# Fitting a minibinder to a head decoration protein

The surface this binder covers is a patch of beta strands edged by loops. Isoleucine, leucine and threonine side chains lie across the strands, surrounded by acidic residues and exposed backbone. It belongs to our target, a head decoration protein from bacteria.

Target sequence: MEFMEKTHAGEFVVSEAAGNRSREGVTVLSGAALEAATVLGKRTKSNVATQADPGNTGDGTFAATPTVGAKAEAGDYTLICIAAAAGGGTFEALTPSGYRLSDVTVGQAYASEHLNFTLNGGANDFAIGDTITVTVSGDEKVVRIDPAAVDGTQEAFGVLFDRVDAAAADKPGVAIVRDAEVNGSEIGWPDGIADADKAAAIANLAAQGILVRDAI

Starting 67-residue minibinder: DDDDDDDDYSEEEIEEIARRYLERDPGGLTLAEVRALFRSMLEQTGNPSLAVRVYVIMYRDVKARQR

Folding the sequences together gives this model.
């Protein structure tokens, strides 16, 4: 055959929760047409914003906007000064979930699996209790899973129910996101996906109650 | 490193401490007052992990109320 028949809406679904409770509306990010059964990632960590508390004594800033690492959490990271020093200081960092990261030394590059940045001193030194919020967020739009990403799209979110042509603009779609069985031979992966990345994505789907079956 | 200090207090105990501070002031705490409490806790306990965790709960609660 000169062309491949496209997967039809829901053809890949073996079973699902009654009343279509397995499905949710999604927004497919502009830039591509996605076929039915495409494995999706969601942009949950594609944006970083910083906010120094207006009541801070210190006025130091980040050398550049912080970037996320592979284990970043969406939400507010809190940096709070626990020790003051002239031209310096030490901040403790907490994740959105309350997990403590390594301490931040003002003026030194901070590298982690969560956030990467350099916080510099300013004209006024930081004081104990000075607070800076680093907010990791995203627009919640879905794309084809990208195992090399750090913006949340590296993790399987769901499986696209029907073809969505978002080439020119964002488009609404429907995704299977829970409580379903899907035909493993019919779901769509990025070209050249490594076996380990595929296995990790299948594990992500299973954790949501989406079971990938080797149906005949 | 400071993960051992976290083992001294459960997440529930830390939330209870923060809630008790937040409830003591019927007019509500300001962020300046929350920072003063943080400094006091840090000075009195010498326990940065406890002080920071309690502080962040209070800070987020007060910030959410300002919206």
């Amino acid at each position: 055959m000169e062309f491949m028949e496209k997967t039809h809406a829901g053809e890949f679904v073996v079973s699902e929760a009654a009343g279509n409770r397995s499905r949710e509306g999604v927004t497919v990010l502009s830039g591509a047409a996605l076929e039915a059964a495409t494995v999706l990632g969601k942009r949950t960590k594609s944006n970083v914003a910083t906010q120094a508390d207006p009541g801070n004594t210190g006025d130091g800033t980040f050398a550049a906007t912080p970037t996320v690492g592979a284990k970043a959490e969406a939400g507010d990271y809190t940096l709070i000064c626990i020790a003051a020093a002239a031209g310096g200081g030490t901040f403790e960092a907490l994740t959105p979930s309350g997990y403590r990261l390594s301490d931040v030394t003002v003026g030194q590059a901070y590298a982690s699996e969560h956030l990467n940045f350099t916080l510099n001193g300013g004209a006024n030194d930081f004081a104990i209790g000075d607070t800076i919020t680093v907010t990791v967020s995203g627009d919640e739009k879905v794309v084809r899973i990208d195992p090399a990403a750090v913006d949340g799209t590296q993790e399987a979110f769901g499986v696209l129910f029907d073809r969505v042509d978002a080439a020119a603009a964002d488009k609404p779609g429907v995704a299977i996101v829970r409580d379903a069985e899907v035909n493993g031979s019919e779901i769509g992966w990025p070209d050249g996906i490594a076996d380990a990345d595929k296995a990790a994505a299948i594990a992500n789907l299973a954790a949501q109650g989406i079971l990938v079956r080797d149906a005949i | 490193d400071d993960d051992d200090d976290d083992d001294d207090y459960s997440e529930e105990e830390i939330e209870e401490i923060a809630r008790r501070y937040l409830e003591r002031d019927p007019g509500g705490l300001t962020l300046a007052e929350v920072r003063a409490l943080f400094r006091s806790m840090l000075e009195q306990t010498g326990n940065p992990s406890l002080a920071v965790r309690v502080y962040v709960i209070m800070y987020r609660d007060v910030k959410a109320r300002q919206r």

The binder's second helix lays F38 against target I80, I128 and G129, with R35 and R39 reaching the loops. Its third helix sets V52, Y55 and V56 on the strands, while Y59 and R60 make hydrogen bonds.

All structures and binding changes here come from computational modelling, and none is measured. Each mutant is built on and compared with the template, the best design so far.

## 1. What do F38L, Y59G and R60A do?

Prediction: The modelled interface deteriorates sharply, leaving no reliable binding pose. In the template, F38 covers target I80 and I128, Y59 hydrogen-bonds to target D53, and R60 to target T78 and the backbone of D76 and P96. Shortening all three probably removes too much contact.

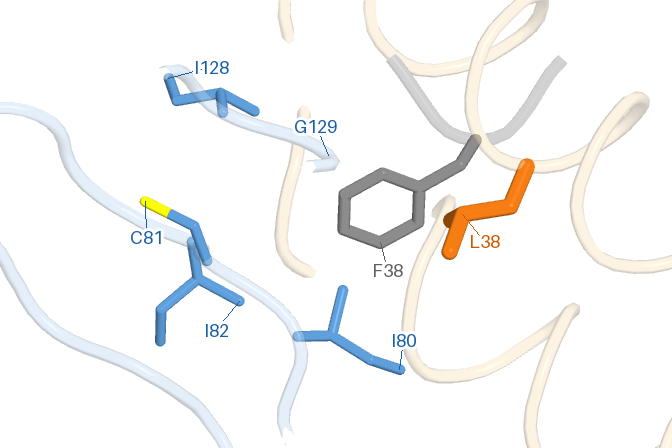
Binder F38L near target I80, I128 and G129, with the old side chain gray, the new one orange and target residues blue. In every panel, a dashed line is a polar contact in that particular model; the text follows the consensus of the predictions, so the two can differ.

## 2. How do L31V, F38D and R60Q fare?

Prediction: This mutant is expected to be a much weaker binder, and its placement is uncertain. L31 only grazes target D53, so the other mutations are likelier causes. Aspartate brings charge to the target's greasy isoleucines, and glutamine lacks arginine's reach.

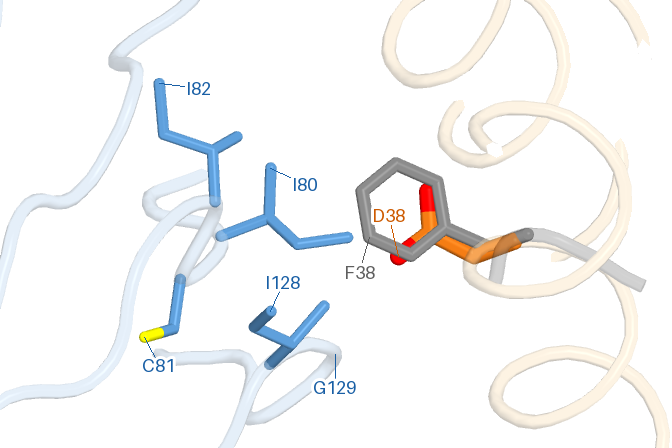
Binder F38D, overlaid on the template's pose, near target I80, I82 and I128.

## 3. What comes of P48K, R53W and V56L?

Prediction: Together they are expected to hurt. K48 puts a positive charge near target R100, which may repel it. W53 gains contact with target G98, but L56 keeps only L94 of valine's target partners, losing T78. Binder V52 also lifts away from target I80 and L94.

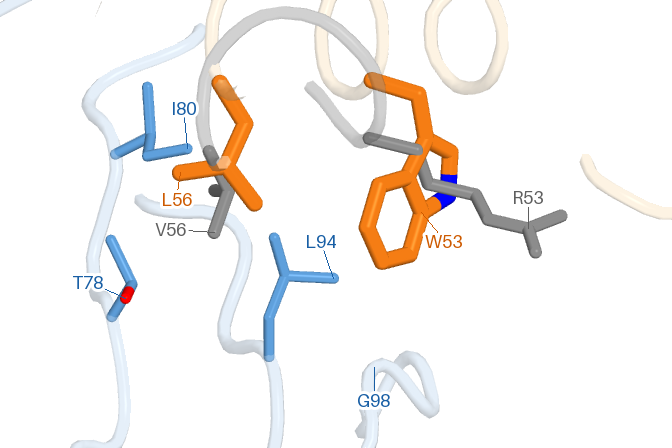
Binder V56L and R53W with target T78, L94 and G98.

## 4. What happens with L31W, L42F and V56F?

Prediction: The set is predicted to be strongly deleterious. W31 still hardly reaches the target, while F42 settles against target I82 and I128, and F56 adds target G98. Yet binder V52 loses its packing against target I80 and L94, as does Y59 against target D53. The added bulk may unseat the third helix.

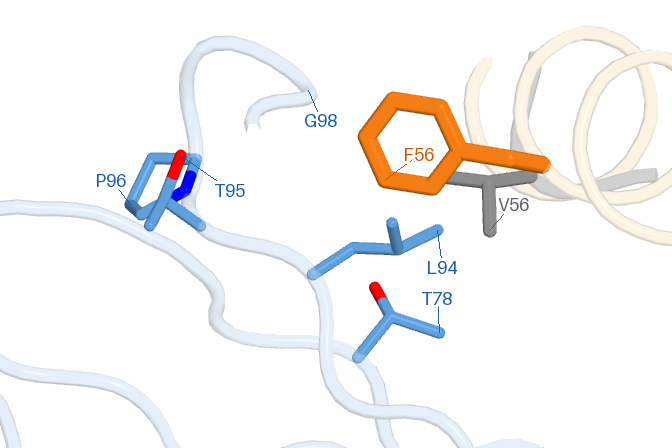
Binder V56F with target T78, L94 and G98.

## 5. What about R35K, R39V and R60F?

Prediction: A weaker binder is expected. K35 keeps the salt bridge to target D53 and hydrogen-bonds to the same loop. However, V39 merely rests on target I128 and F60 on target D76, where the arginines donate hydrogen bonds to backbone. Losing those bonds plausibly outweighs the new contacts.

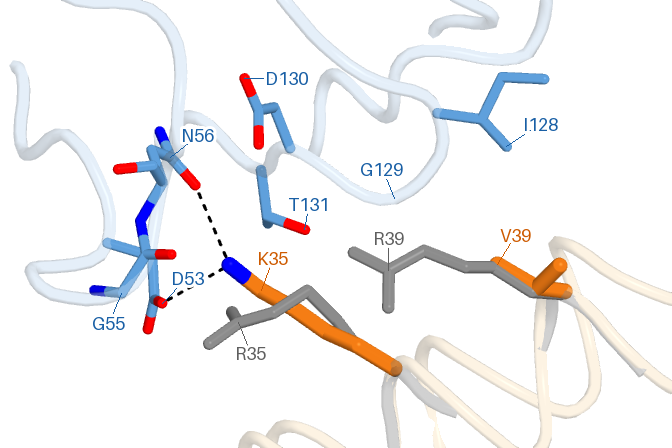
Binder R35K and R39V with target D53, G55, N56 and I128.

## 6. What is the effect of R39K, P48M and V56P?

Prediction: They are expected to hurt badly, and no dependable pose emerges. V56 normally sits on target T78 and L94. Proline lacks the backbone hydrogen a helix needs and may distort this stretch, while lysine may miss R39's bond to the backbone of target I128.

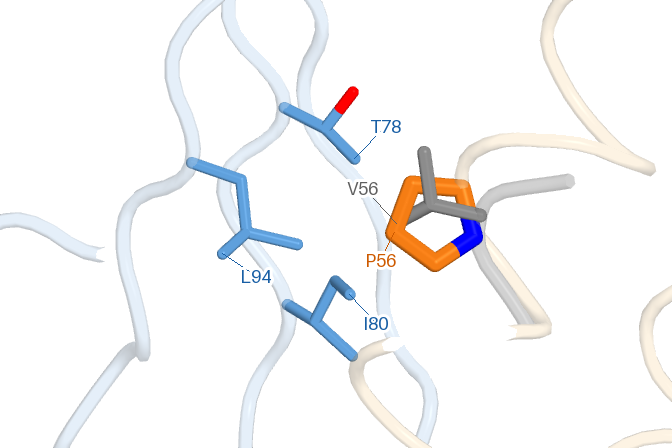
Binder V56P with target T78, I80 and L94.

## 7. Where do F38W, L42T and R60H lead?

Prediction: The modelled interface deteriorates greatly, and the binder cannot be placed with confidence. Tryptophan may be too large for F38's seat on target I80 and I128, and histidine too short for R60's backbone partners. L42 has little contact to lose.

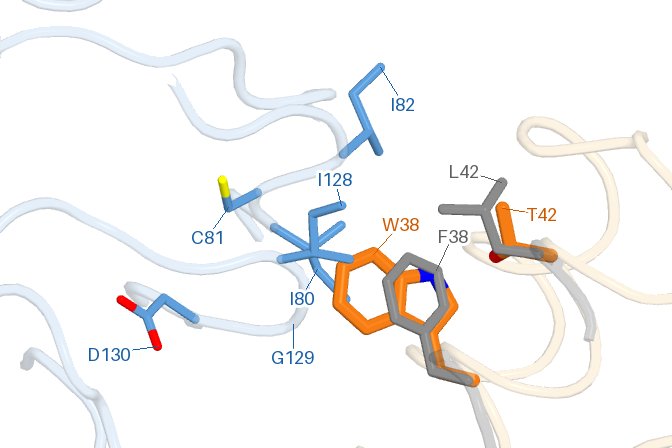
Binder F38W and L42T, overlaid on the template's pose, near target I80, I82 and I128.

## 8. How do D2Q, P48N and R60Y compare?

Prediction: The combination is predicted to be deleterious. Neither Q2 nor N48 holds a lasting contact. Y60 hydrogen-bonds to target T78 and T133 but gives up the backbone of D76 and P96, and binder F38 loses target I128. Binder R35's new salt bridge to target D130 apparently cannot compensate.

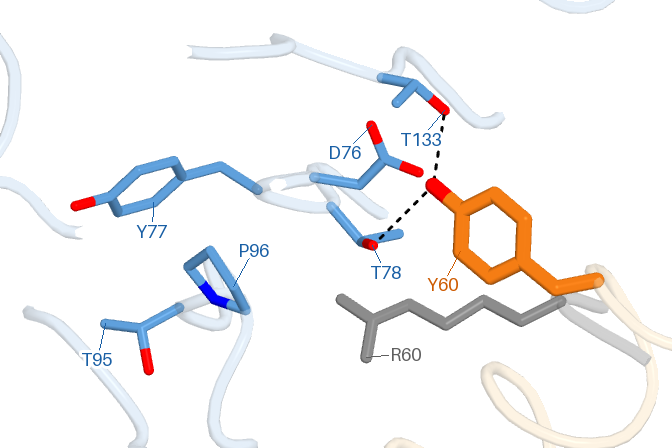
Binder R60Y with target D76, T78, P96 and T133.

## 9. What follows from F38H, R53Q and R60G?

Prediction: Much weaker binding is expected, with no trustworthy pose. Histidine is more polar than phenylalanine and probably a poorer partner for target I80 and I128. Glycine removes R60's hydrogen-bonding side chain and may loosen the helix.

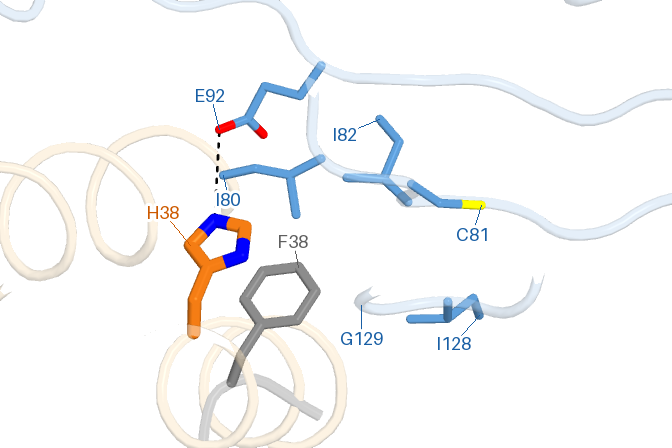
Binder F38H with target I80, I128 and G129.

## 10. What do D5Y, Y59H and Q66A do?

Prediction: The modelled interface improves, and this mutant becomes the template. Positions 5 and 66 make no steady contact before or after. H59 keeps tyrosine's hydrogen bond to target D53 and its packing against D53 and T131.

The smaller ring may let neighbours settle differently: binder L31 now meets target P54, and K63 hydrogen-bonds to target T133. Meanwhile R60 trades target T78 for the backbone of T95, and R35 loses its salt bridge to target D53. No single mutation can be credited.

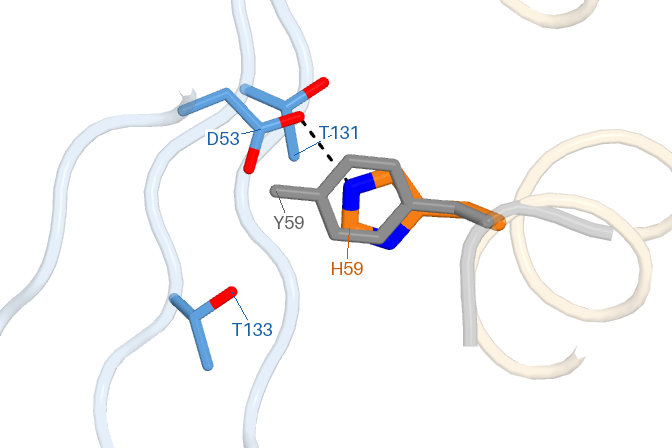
Binder Y59H with target D53, T131 and T133.

## 11. How do R35E, S49N and V52G fare?

Prediction: These are predicted to be highly deleterious, leaving the pose unresolved. Glutamate replaces a positive side chain near target D53 and D130, inviting repulsion. Glycine strips away V52's contact with target I80, E92 and L94 and offers nothing in return.

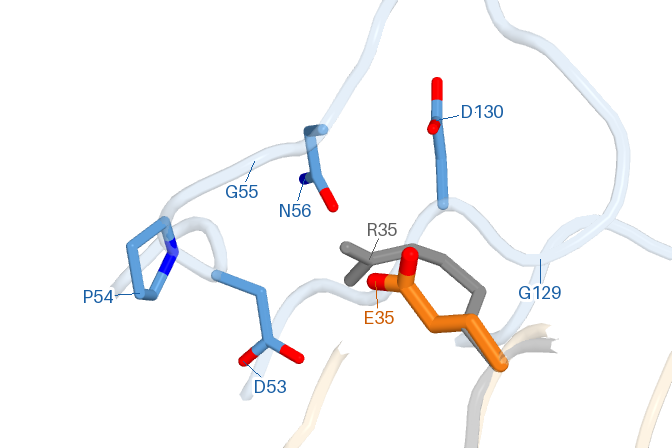
Binder R35E, overlaid on the template's pose, near target D53, G129 and D130.

## 12. What happens with R53L, R60E and K63F?

Prediction: The mutant is expected to bind far more weakly, and no convincing complex appears. Glutamate cannot donate R60's hydrogen bonds to the target backbone and would bring like charge toward target D76. Phenylalanine likewise cannot replace K63's bond to target T133.

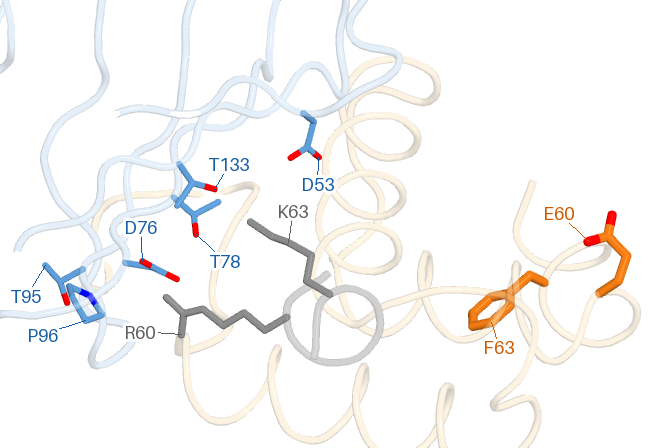
Binder R60E and K63F, overlaid on the template's pose, near target D76, P96 and T133.

## 13. What comes of R24A, V52S and Y55H?

Prediction: A stronger binder is expected, so all three mutations join the template. S52 gives up valine's contact with target I80 and L94 but hydrogen-bonds to E92, whose carboxylate is a natural partner for a hydroxyl. H55 still rests on target I80 and bonds to T131. Position 24 stays out of steady contact. The serine's new bond is a plausible explanation, though it is never tested alone.

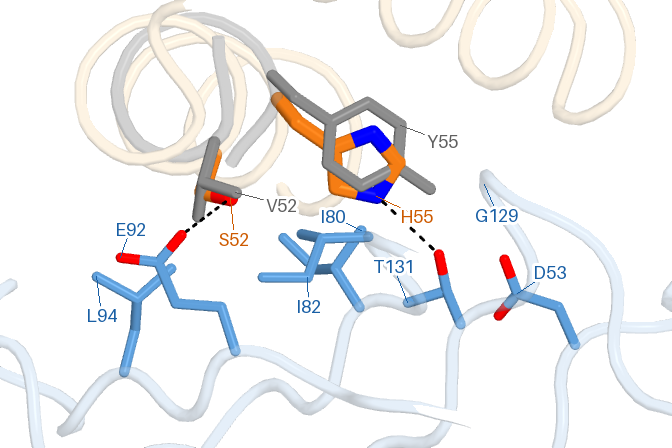
Binder V52S and Y55H with target I80, E92, L94 and T131.

## 14. What about V56I, R60D and K63Q?

Prediction: The modelled interface deteriorates severely, with no clear docking position. Aspartate is short and negative, a poor match for the target backbone oxygens R60 reaches. Isoleucine may crowd target T78 and L94, and glutamine may not preserve K63's bond to target T133.

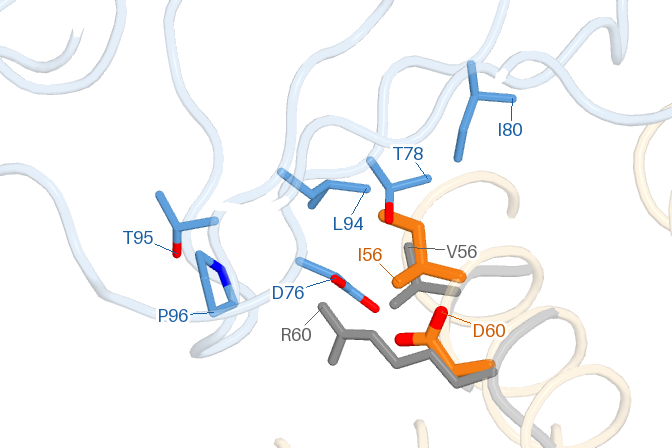
Binder V56I and R60D, overlaid on the template's pose, near target D76, T78, L94 and P96.

## 15. Where do R35E, R39L and S49L lead?

Prediction: They are expected to hurt a great deal, and the pose becomes unreliable. In the template, R35 and R39 bond to the backbone of target P54 and I128 respectively, and S49 to target R100. None of the replacements can make the same bond, and E35 again faces an acidic neighbourhood.

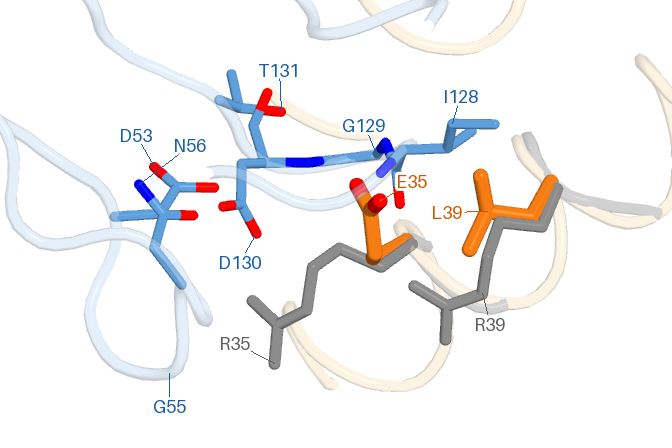
Binder R35E and R39L, overlaid on the template's pose, near target D53, I128 and D130.

## 16. What is the effect of R35K, H59R and R60K?

Prediction: This mutant is expected to be a weaker binder. K35 and R59 form salt bridges with target D130 and D53 respectively, but K60 makes no lasting contact. Binder V56 also loses target L94, and K63 loses target T133. Positive charge alone seems insufficient at position 60, where arginine's branched tip can bridge backbone oxygens.

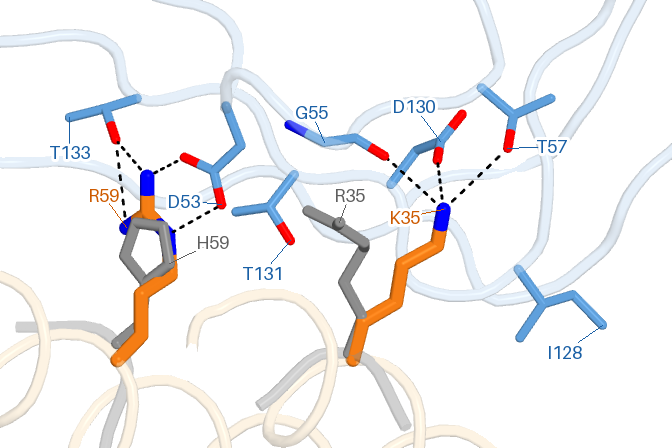
Binder R35K and H59R with target D53, D130, T131 and T133.

## 17. What follows from S52I, H55I and V56Y?

Prediction: The trio is predicted to be very deleterious, and no credible pose remains. The isoleucines cannot keep the hydrogen bonds to target E92 and T131, and tyrosine probably overfills valine's place on target T78 and L94.

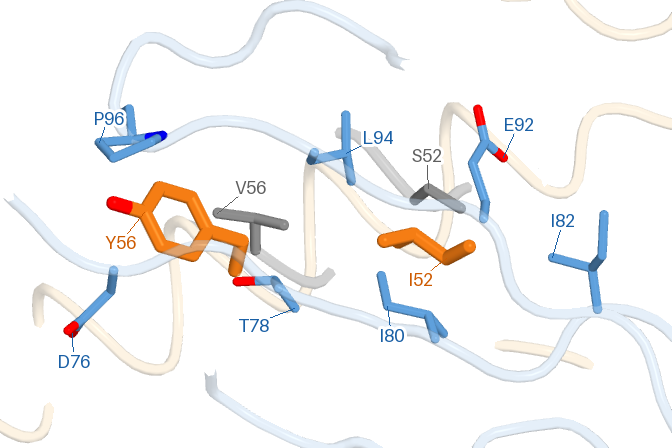
Binder S52I and V56Y, overlaid on the template's pose, near target T78, E92 and L94.

## 18. How do A36E, H55Y and H59Y compare?

Prediction: The change is predicted to be about neutral, and the template stays. E36 has no steady contact, and the restored tyrosines keep the hydrogen bonds to target T131 and D53. Binder R35 regains its salt bridge to target D53, while L31 loses target P54 and K63 loses target T133. Such trades may cancel, which cautions against crediting the histidines alone for the earlier gains.

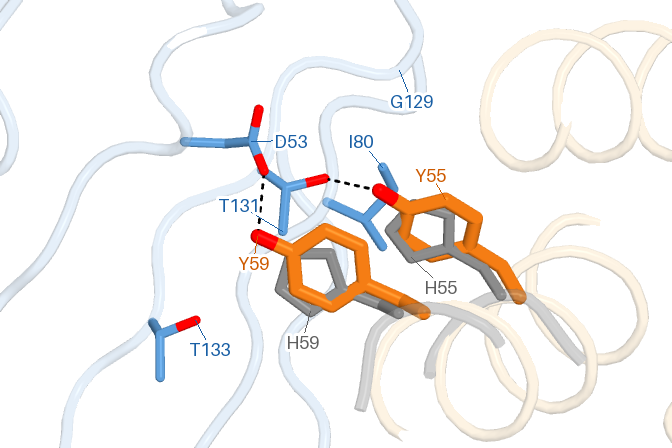
Binder H59Y and H55Y with target D53, I80 and T131.

## What this target wants from a binder

The best design is mutant 13, which carries D5Y, R24A, V52S, Y55H, Y59H and Q66A. Its interface is confidently modelled, and it is expected to bind more strongly than the starting design.

Final sequence: DDDDYDDDYSEEEIEEIARRYLEADPGGLTLAEVRALFRSMLEQTGNPSLASRVHVIMHRDVKARAR

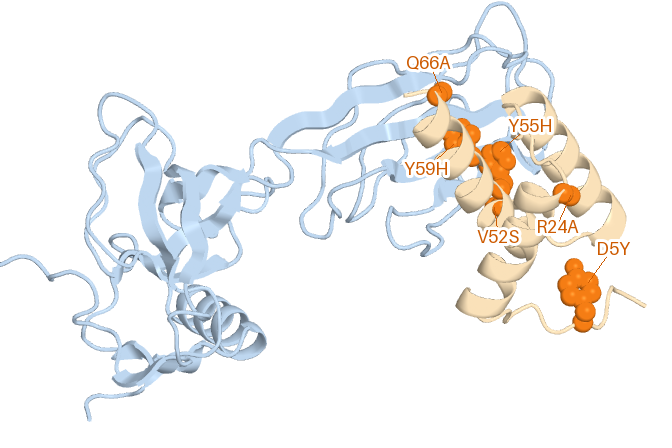
The final complex, with the target pale blue, the binder pale orange and side chains that differ from the start as orange spheres.

Because the mutations come in groups, preferences at single positions are inferences. In the centre, the predictions favor closely fitted hydrophobic side chains: binder F38 on target I80 and I128, and V56 on target T78 and L94. Every mutant replacing either fares worse, although F38 only ever changes alongside R60.

Around that centre, they favor hydrogen bonds. Arginines at binder positions 35, 39 and 60 reach exposed target backbone, and no mutant lacking R60 matches its template. Positions 55 and 59 suit rings that can hydrogen-bond, histidine or tyrosine, facing target T131 and D53. Binder S52, S49 and K63 supply polar partners for target E92, R100 and T133 respectively.

The predictions disfavor acidic residues at binder positions 35 and 60, lysine at 48, extra bulk or proline at 56, and glycine along the contact face of the third helix. Above all, they favor keeping the central packing and backbone hydrogen bonds intact, since new contacts elsewhere repeatedly fail to make up for their loss.